The starting design was an 87-residue minibinder directed at a KEOPS complex subunit from Thermoprotei, possibly a single domain of that protein. All structures and outcomes described here were computed rather than measured, and real binding may differ.

Target sequence: MKIEVKIRVLNYSNVEILSKALEPDNLNINSYESNVSCENKQDFLECTISGNNIMKIKGLFNDLMINIDVILKALDAVYKP

Starting binder sequence: NPPPPTIIPVELEIEIEDEDGEIIERRRFYFEYENTEPLEDLLRRLRDRKRKRRLLYVLRRILAQEDDEEVAEQLRKLIRLFEKANQ

Here is the predicted structure of the unmutated complex.
């Protein structure tokens, strides 16, 4: 059994920064059983989580969303007066 | 007044493939991810050193690509806050 989750962050203007910050080596979460990668699709960010263990994929998804949330909050803090 | 929450519009696509390589499940979901915790509180609650280190690395990567010195100074202030919370 293989499970693949594609996560698309829609209509976000900072996709380039997000994609660079979320490069697989920066996430340090790839393993034999699972893989996480993110790609700049111009109009949205698309991340793919794959593996065969649903609980591990759930953990990776939660970590990914927290990282995205922190990056966006950090950008808001910097660019708002 | 608390700052407004960050809302992240997300589309998920989940695909399950059996051992023969056949797609047995494909579902698509749309939702708006919302965490109402302010950045500062979130940083204080993170006790996992690996996760904190990852977040700091992300901010330093953003700083390295920033050409605007005023923005860069704000990023340096945020990185200092992250480092303080990491202690």
């Amino acid at each position: 059994m293989k499970i693949e989750v594609k996560i698309r962050v829609l209509n976000y203007s900072n996709v380039e920064i997000l994609s660079k910050a979320l490069e697989p080596d920066n996430l340090n979460i790839n393993s034999y059983e699972s893989n996480v990668s993110c790609e700049n699709k111009q109009d949205f960010l698309e991340c793919t989580i794959s593996g065969n263990n649903i609980m591990k994929i759930k953990g990776l998804f939660n970590d990914l969303m927290i990282n995205i949330d922190v990056i966006l909050k950090a950008l808001d803090a910097v660019y708002k007066p | 007044n608390p700052p407004p929450p960050t809302i992240i519009p997300v589309e998920l696509e989940i695909e399950i493939e059996d051992e023969d390589g056949e797609i047995i499940e494909r579902r698509r979901f749309y939702f708006e991810y919302e965490n109402t915790e302010p950045l500062e509180d979130l940083l204080r609650r993170l006790r996992d050193r690996k996760r904190k280190r990852r977040l700091l690395y992300v901010l330093r990567r953003i700083l390295a690509q920033e050409d605007d010195e005023e923005v860069a100074e704000q990023l340096r202030k945020l990185i200092r806050l992250f480092e303080k919370a990491n202690q």

The binder's first strand paired with the target's N-terminal strand, backbone to backbone, while L12, I14 and I16 packed against target side chains. Its helices lay across the target's helical surface, around target A21, V70, A74 and V78. Each variant was compared with the baseline, the best design up to that point.

L39Y changed a leucine in the first helix that packed against target V70, K73 and A74. The variant was predicted to bind worse and was dropped. Tyrosine kept K73 and A74 but lost V70, and binder I8 and V71 also lost contacts. The larger, rigid ring probably fitted less well between the helices.

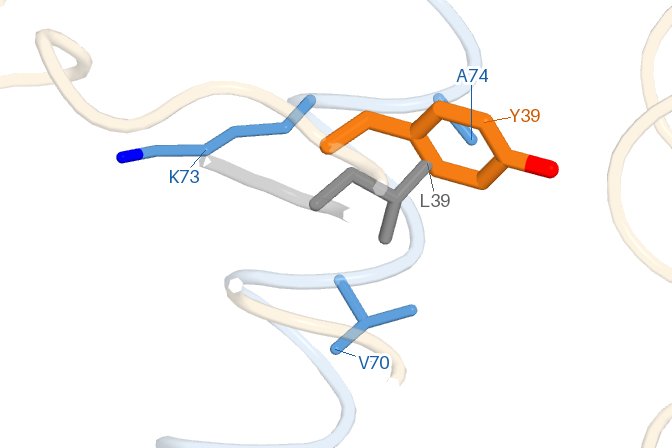
L39Y beside target V70, K73 and A74, with the old side chain gray, the new one orange and target residues blue. Each close-up shows one of several predicted models, with close polar atoms joined by dashes; the discussion ignores those that don't recur across predictions.

E37P altered a loop residue whose backbone hydrogen-bonded to target K73. The predicted consequence was greatly weakened binding. The complex could not be modelled reliably, so no new contacts could be assigned. Proline restricts backbone geometry and may have distorted the loop.

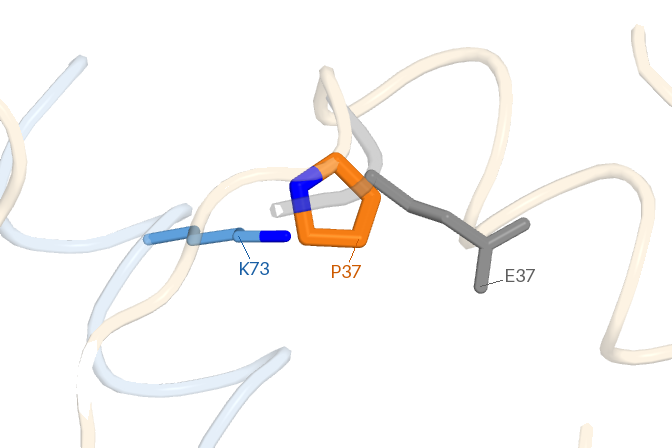
E37P with target K73.

R61E reversed a charge in the second helix, where arginine only grazed target K20. Predicted engagement improved, and the variant became the baseline. Glutamate was also only marginally in contact, but binder V58 now packed against K20. Replacing a positive charge with a negative one near this lysine plausibly let the helix settle closer.

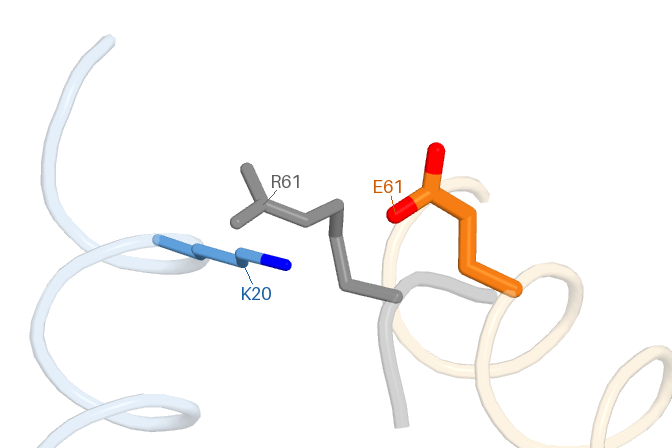
R61E near target K20, with the old binder superimposed on the new pose.

In Y33F/E37W/K50H/L75M, the original Y33 lay against target M65 and D69, E37 made its backbone bond to target K73, K50 had no stable partner, and L75 met target V78. Under this variant, interaction was predicted to be disfavoured. The edited positions kept their contacts and H50 brushed target N28, but binder T6 lost a hydrogen bond to target D76 and L39 lost target K73. No single edit could be blamed.

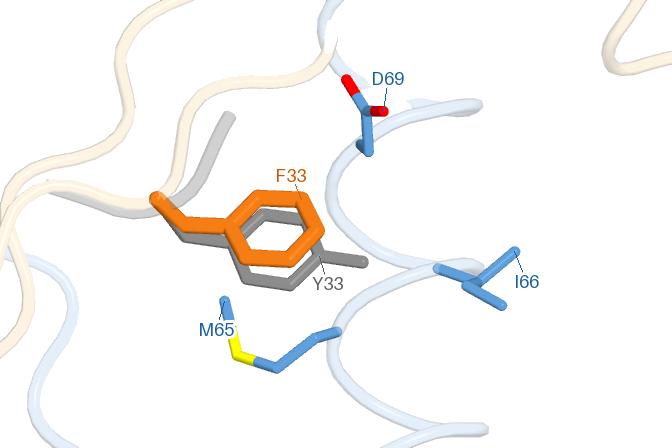
Y33F with target M65, I66 and D69.

N35L replaced a loop asparagine that hydrogen-bonded through its backbone to target K73. This variant was expected to bind less well and was discarded. Leucine packed against target L72 and K73, but the hydrogen bond disappeared, as did binder T6's packing on those same residues. The new side chain may have displaced existing contacts more than it added to them.

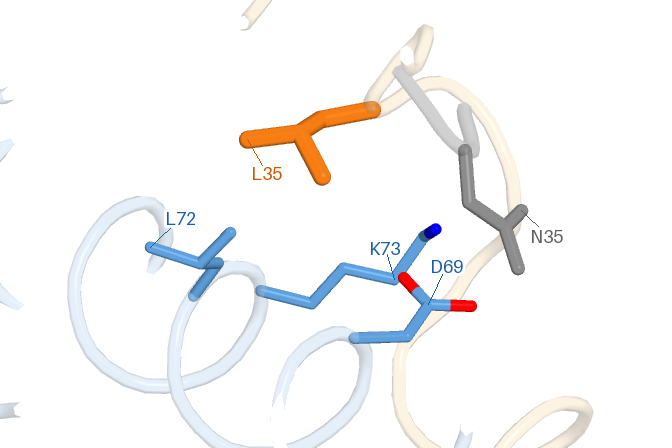
N35L with target D69, L72 and K73, the old binder superimposed on the new pose.

V10Q/D18E/V58A/L78I involved two lightly engaged residues, V10 near target I7, R8 and M65 and D18 near target M1, together with V58, packed on target K20 and A21, and L78, on target A74. The computed result was much weaker binding, with no dependable placement of the binder. A polar group at position 10 or lost bulk at 58 could have contributed, but the edits were not separated.

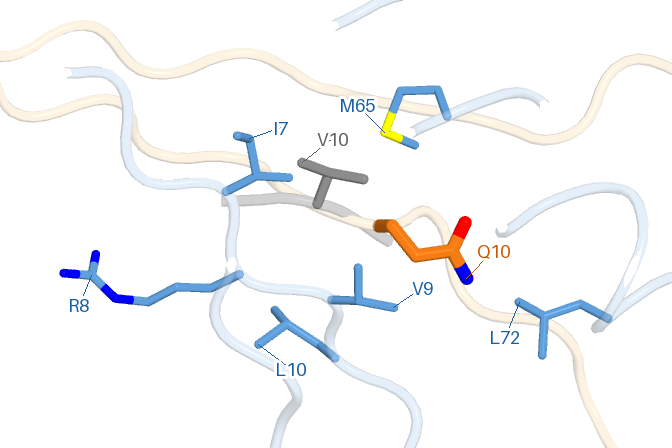
V10Q with target I7, R8, V9, L10, M65 and L72, the variant overlaid on the earlier design's pose.

D18N neutralised the loop aspartate that skirted target M1. Modelled engagement was comparable to the baseline, which was retained. Asparagine found no lasting contact, suggesting that this peripheral charge mattered little.

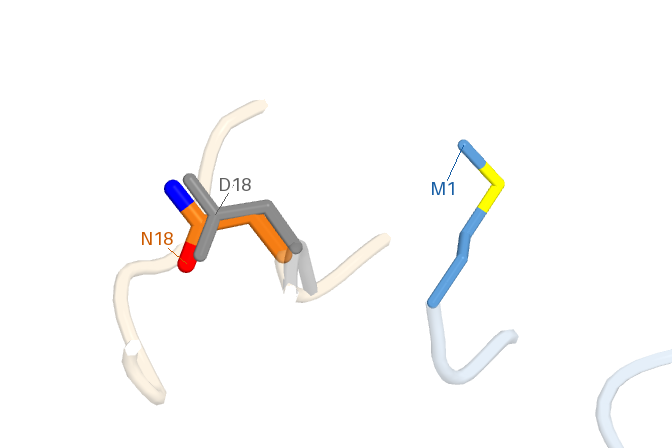
D18N near target M1.

E11R changed a first-strand glutamate that met target R8 through backbone pairing, packing and a salt bridge. The interaction was predicted to be less favourable. Pairing and packing survived, but two positive charges now stood together, and binder E13 also lost its salt bridge to R8. Repulsion in place of attraction was the likely cause.

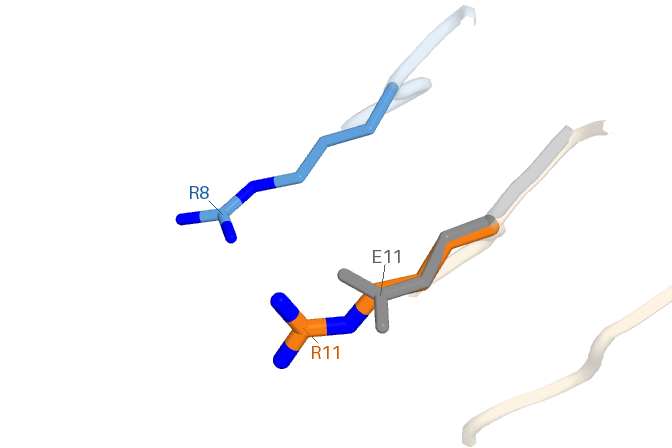
E11R with target R8.

E15L removed a glutamate that paired with the backbone of target E4 while placing a like charge beside it. The prediction showed neither gain nor loss, and the baseline stood. Leucine kept the pairing and relieved the repulsion, but binder E13's salt bridge to target R8 was lost, perhaps offsetting any benefit.

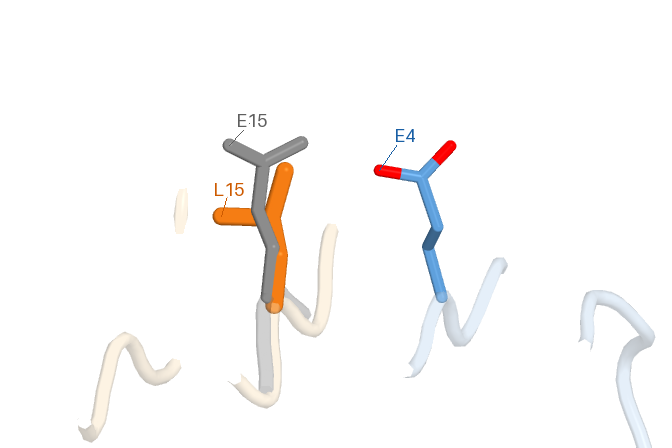
E15L with target E4.

E19D shortened a loop residue at the fringe of target M1. Binding was predicted to be preserved, and the edit was not adopted. Aspartate hydrogen-bonded to the M1 backbone, but a bond at a probably mobile chain end may be worth little.

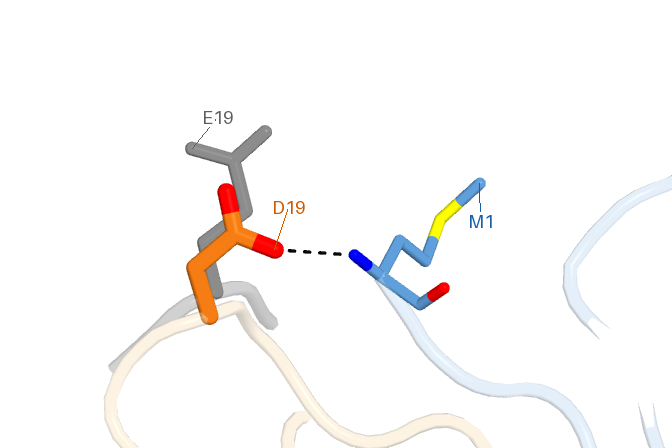
E19D with target M1.

E15P/E19A/F31E/L55V combined edits at E15, paired with target E4; E19 and F31, lightly touching target M1 and F61 respectively; and L55, packed against target V70 and I71. Predicted engagement fell far below the baseline. P15 touched target I3 but no longer paired with E4, and binder L12, I14 and I16 all lost packing. A19 and E31 had no stable contacts, and V55 kept only V70. Proline, lacking a backbone amide hydrogen, plausibly disrupted the shared sheet, although its effect was not isolated.

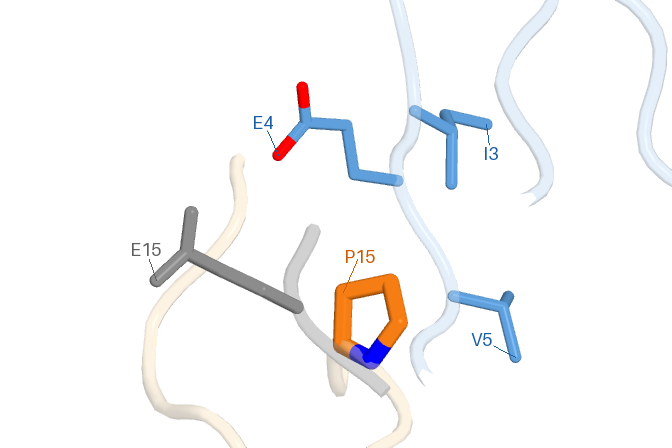
E15P with target I3, E4 and V5.

In E11D/E17R/R51Y/K77E, the original E11 and E17 paired with target R8 and K2, R51 formed salt bridges to target D25 and D63 and packed on target N67, and K77 had no regular partner. The interaction was expected to be essentially unaffected, leaving the baseline in place. D11 kept the salt bridge to R8, R17 stayed paired, and E77 remained unengaged. Y51 exchanged its salt bridges for a hydrogen bond to the N67 backbone and added packing on target I71, so gains and losses may have cancelled.

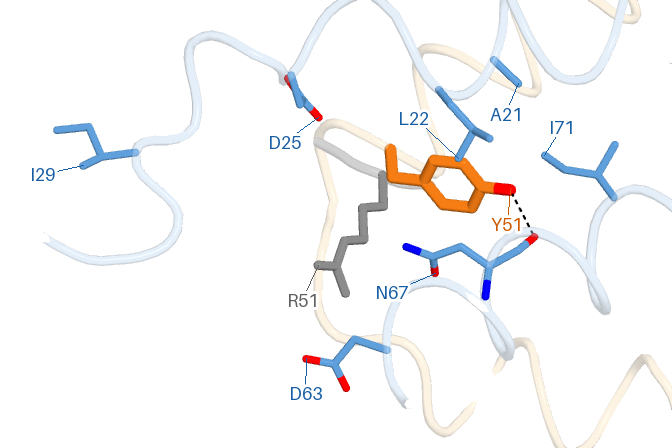
R51Y with target A21, L22, D25, I29, D63, N67 and I71.

I16L substituted an isomer for the strand residue resting on target M1. The variant was predicted to bind about equally well and was not kept. Leucine also reached target I3, and binder L55 gained target A21, but either aliphatic shape apparently sufficed.

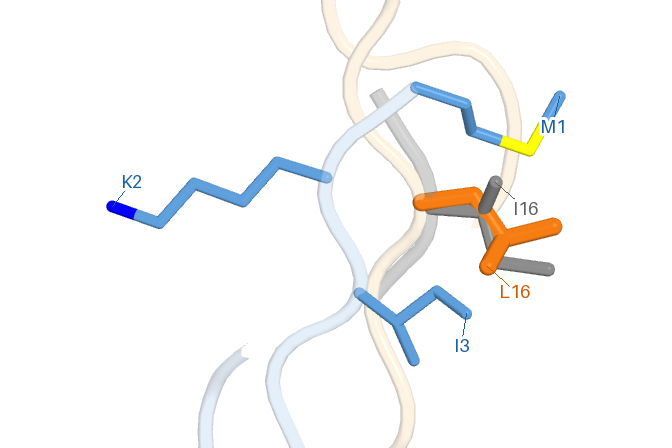
I16L with target M1, K2 and I3.

E19R/E37H/L46Y/V71A altered E19 near target M1, E37 with its backbone bond to target K73, L46 against target V70, and V71 against target V78 and Y79. The modelled consequence was weakened binding. R19 and H37 behaved like their predecessors and Y46 added target I66, but A71 scarcely reached its partners, and binder I8, L39 and L55 each lost a hydrophobic contact. Crowding at 46 and underfilling at 71 were both possible explanations.

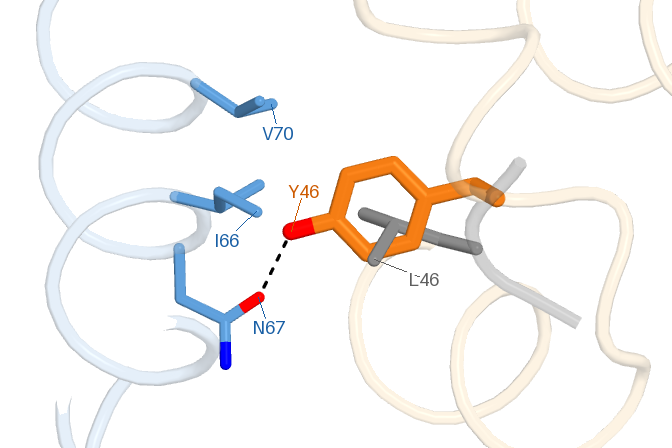
L46Y with target I66, N67 and V70.

L46M changed only the loop leucine lying against target V70. Computed engagement improved, and this variant, which retained R61E, became the baseline. Methionine still packed on V70, while binder L55 gained target A21. A flexible, unbranched chain may have eased the helices' fit, though the contacts explained little, since the same L55 gain had brought no benefit with I16L.

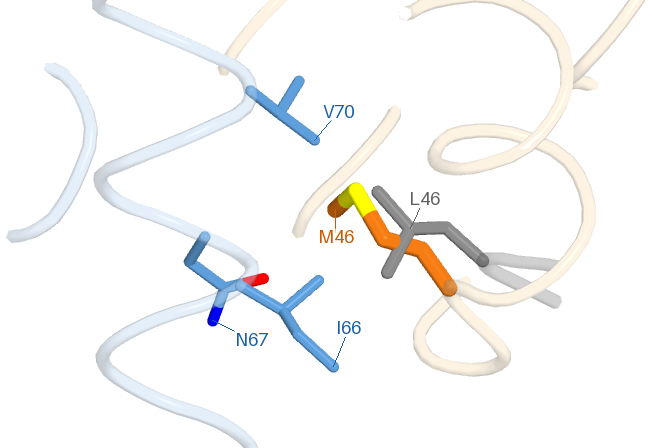
L46M with target I66, N67 and V70.

E15R reversed the charge of the glutamate paired with target E4. Interaction was predicted to be about the same, so the baseline stayed. Arginine kept the pairing and formed a salt bridge with E4, while binder E13 again lost its bridge to target R8. As with E15L, the changes may have balanced, and the backbone seemed to matter more here than the charge.

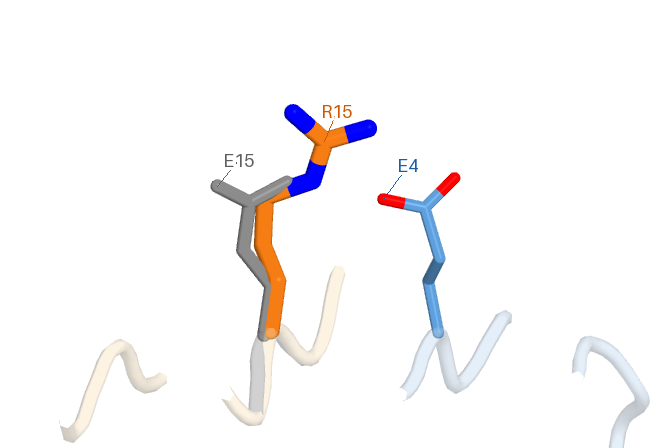
E15R with target E4.

E11D/D48S/I62L/V71I changed E11, salt-bridged to target R8; D48, close to the like charge of target D25; I62, on target I17; and V71, on target Y79. The variant was predicted to bind better and was kept. D11, L62 and I71 retained these partners, and S48 made no persistent contact, although binder L12 lost target F61. Relief of repulsion at 48 or fuller packing at 71 could have helped, but neither was tested alone.

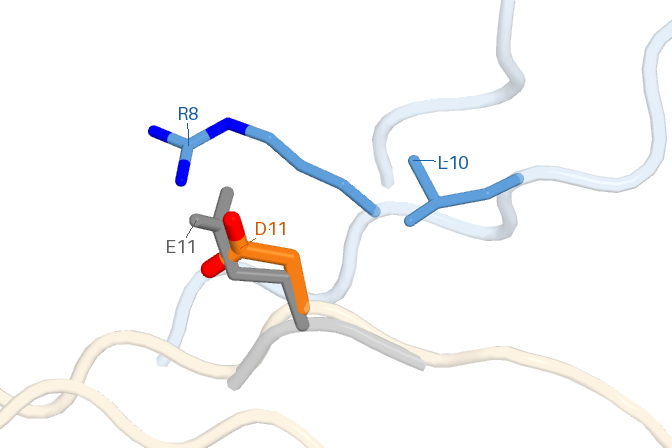
E11D with target R8 and L10.

This variant was the best overall, carrying E11D/L46M/D48S/R61E/I62L/V71I. It was predicted to bind far better than the starting design, through a confidently modelled interface in which E61 now formed a salt bridge with target K20.

Final binder sequence: NPPPPTIIPVDLEIEIEDEDGEIIERRRFYFEYENTEPLEDLLRRMRSRKRKRRLLYVLRELLAQEDDEEIAEQLRKLIRLFEKANQ

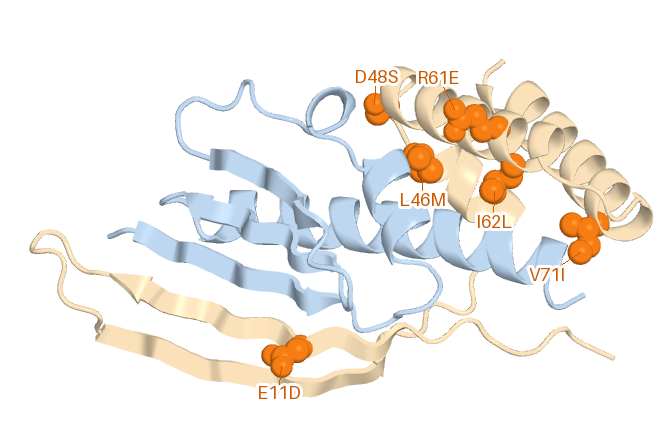
The final complex, with the target pale blue, the binder pale orange and side chains that differ from the start as orange spheres.

For this target, the predictions favoured an unbroken binder strand from P9 to E17, paired along target K2 to L10, with aliphatic side chains at 12, 14 and 16 and an acid at 11 facing target R8. They also favoured an acid at 61 near target K20. The helical surface was covered by medium-sized hydrophobic residues: leucine at 39 and methionine at 46 on target V70, L55 and V58 on target A21, and I71, L75 and L78 around target V78 and Y79. Positions 18 and 19 tolerated conservative edits, and 15 accepted leucine or arginine. The predictions argued against arginine at 11, tyrosine at 39, and leucine at 35 or proline at 37 in the loop beside target K73. Less certainly, because these edits came in combinations, they discouraged proline within the paired strand and smaller side chains at 55, 58 and 71.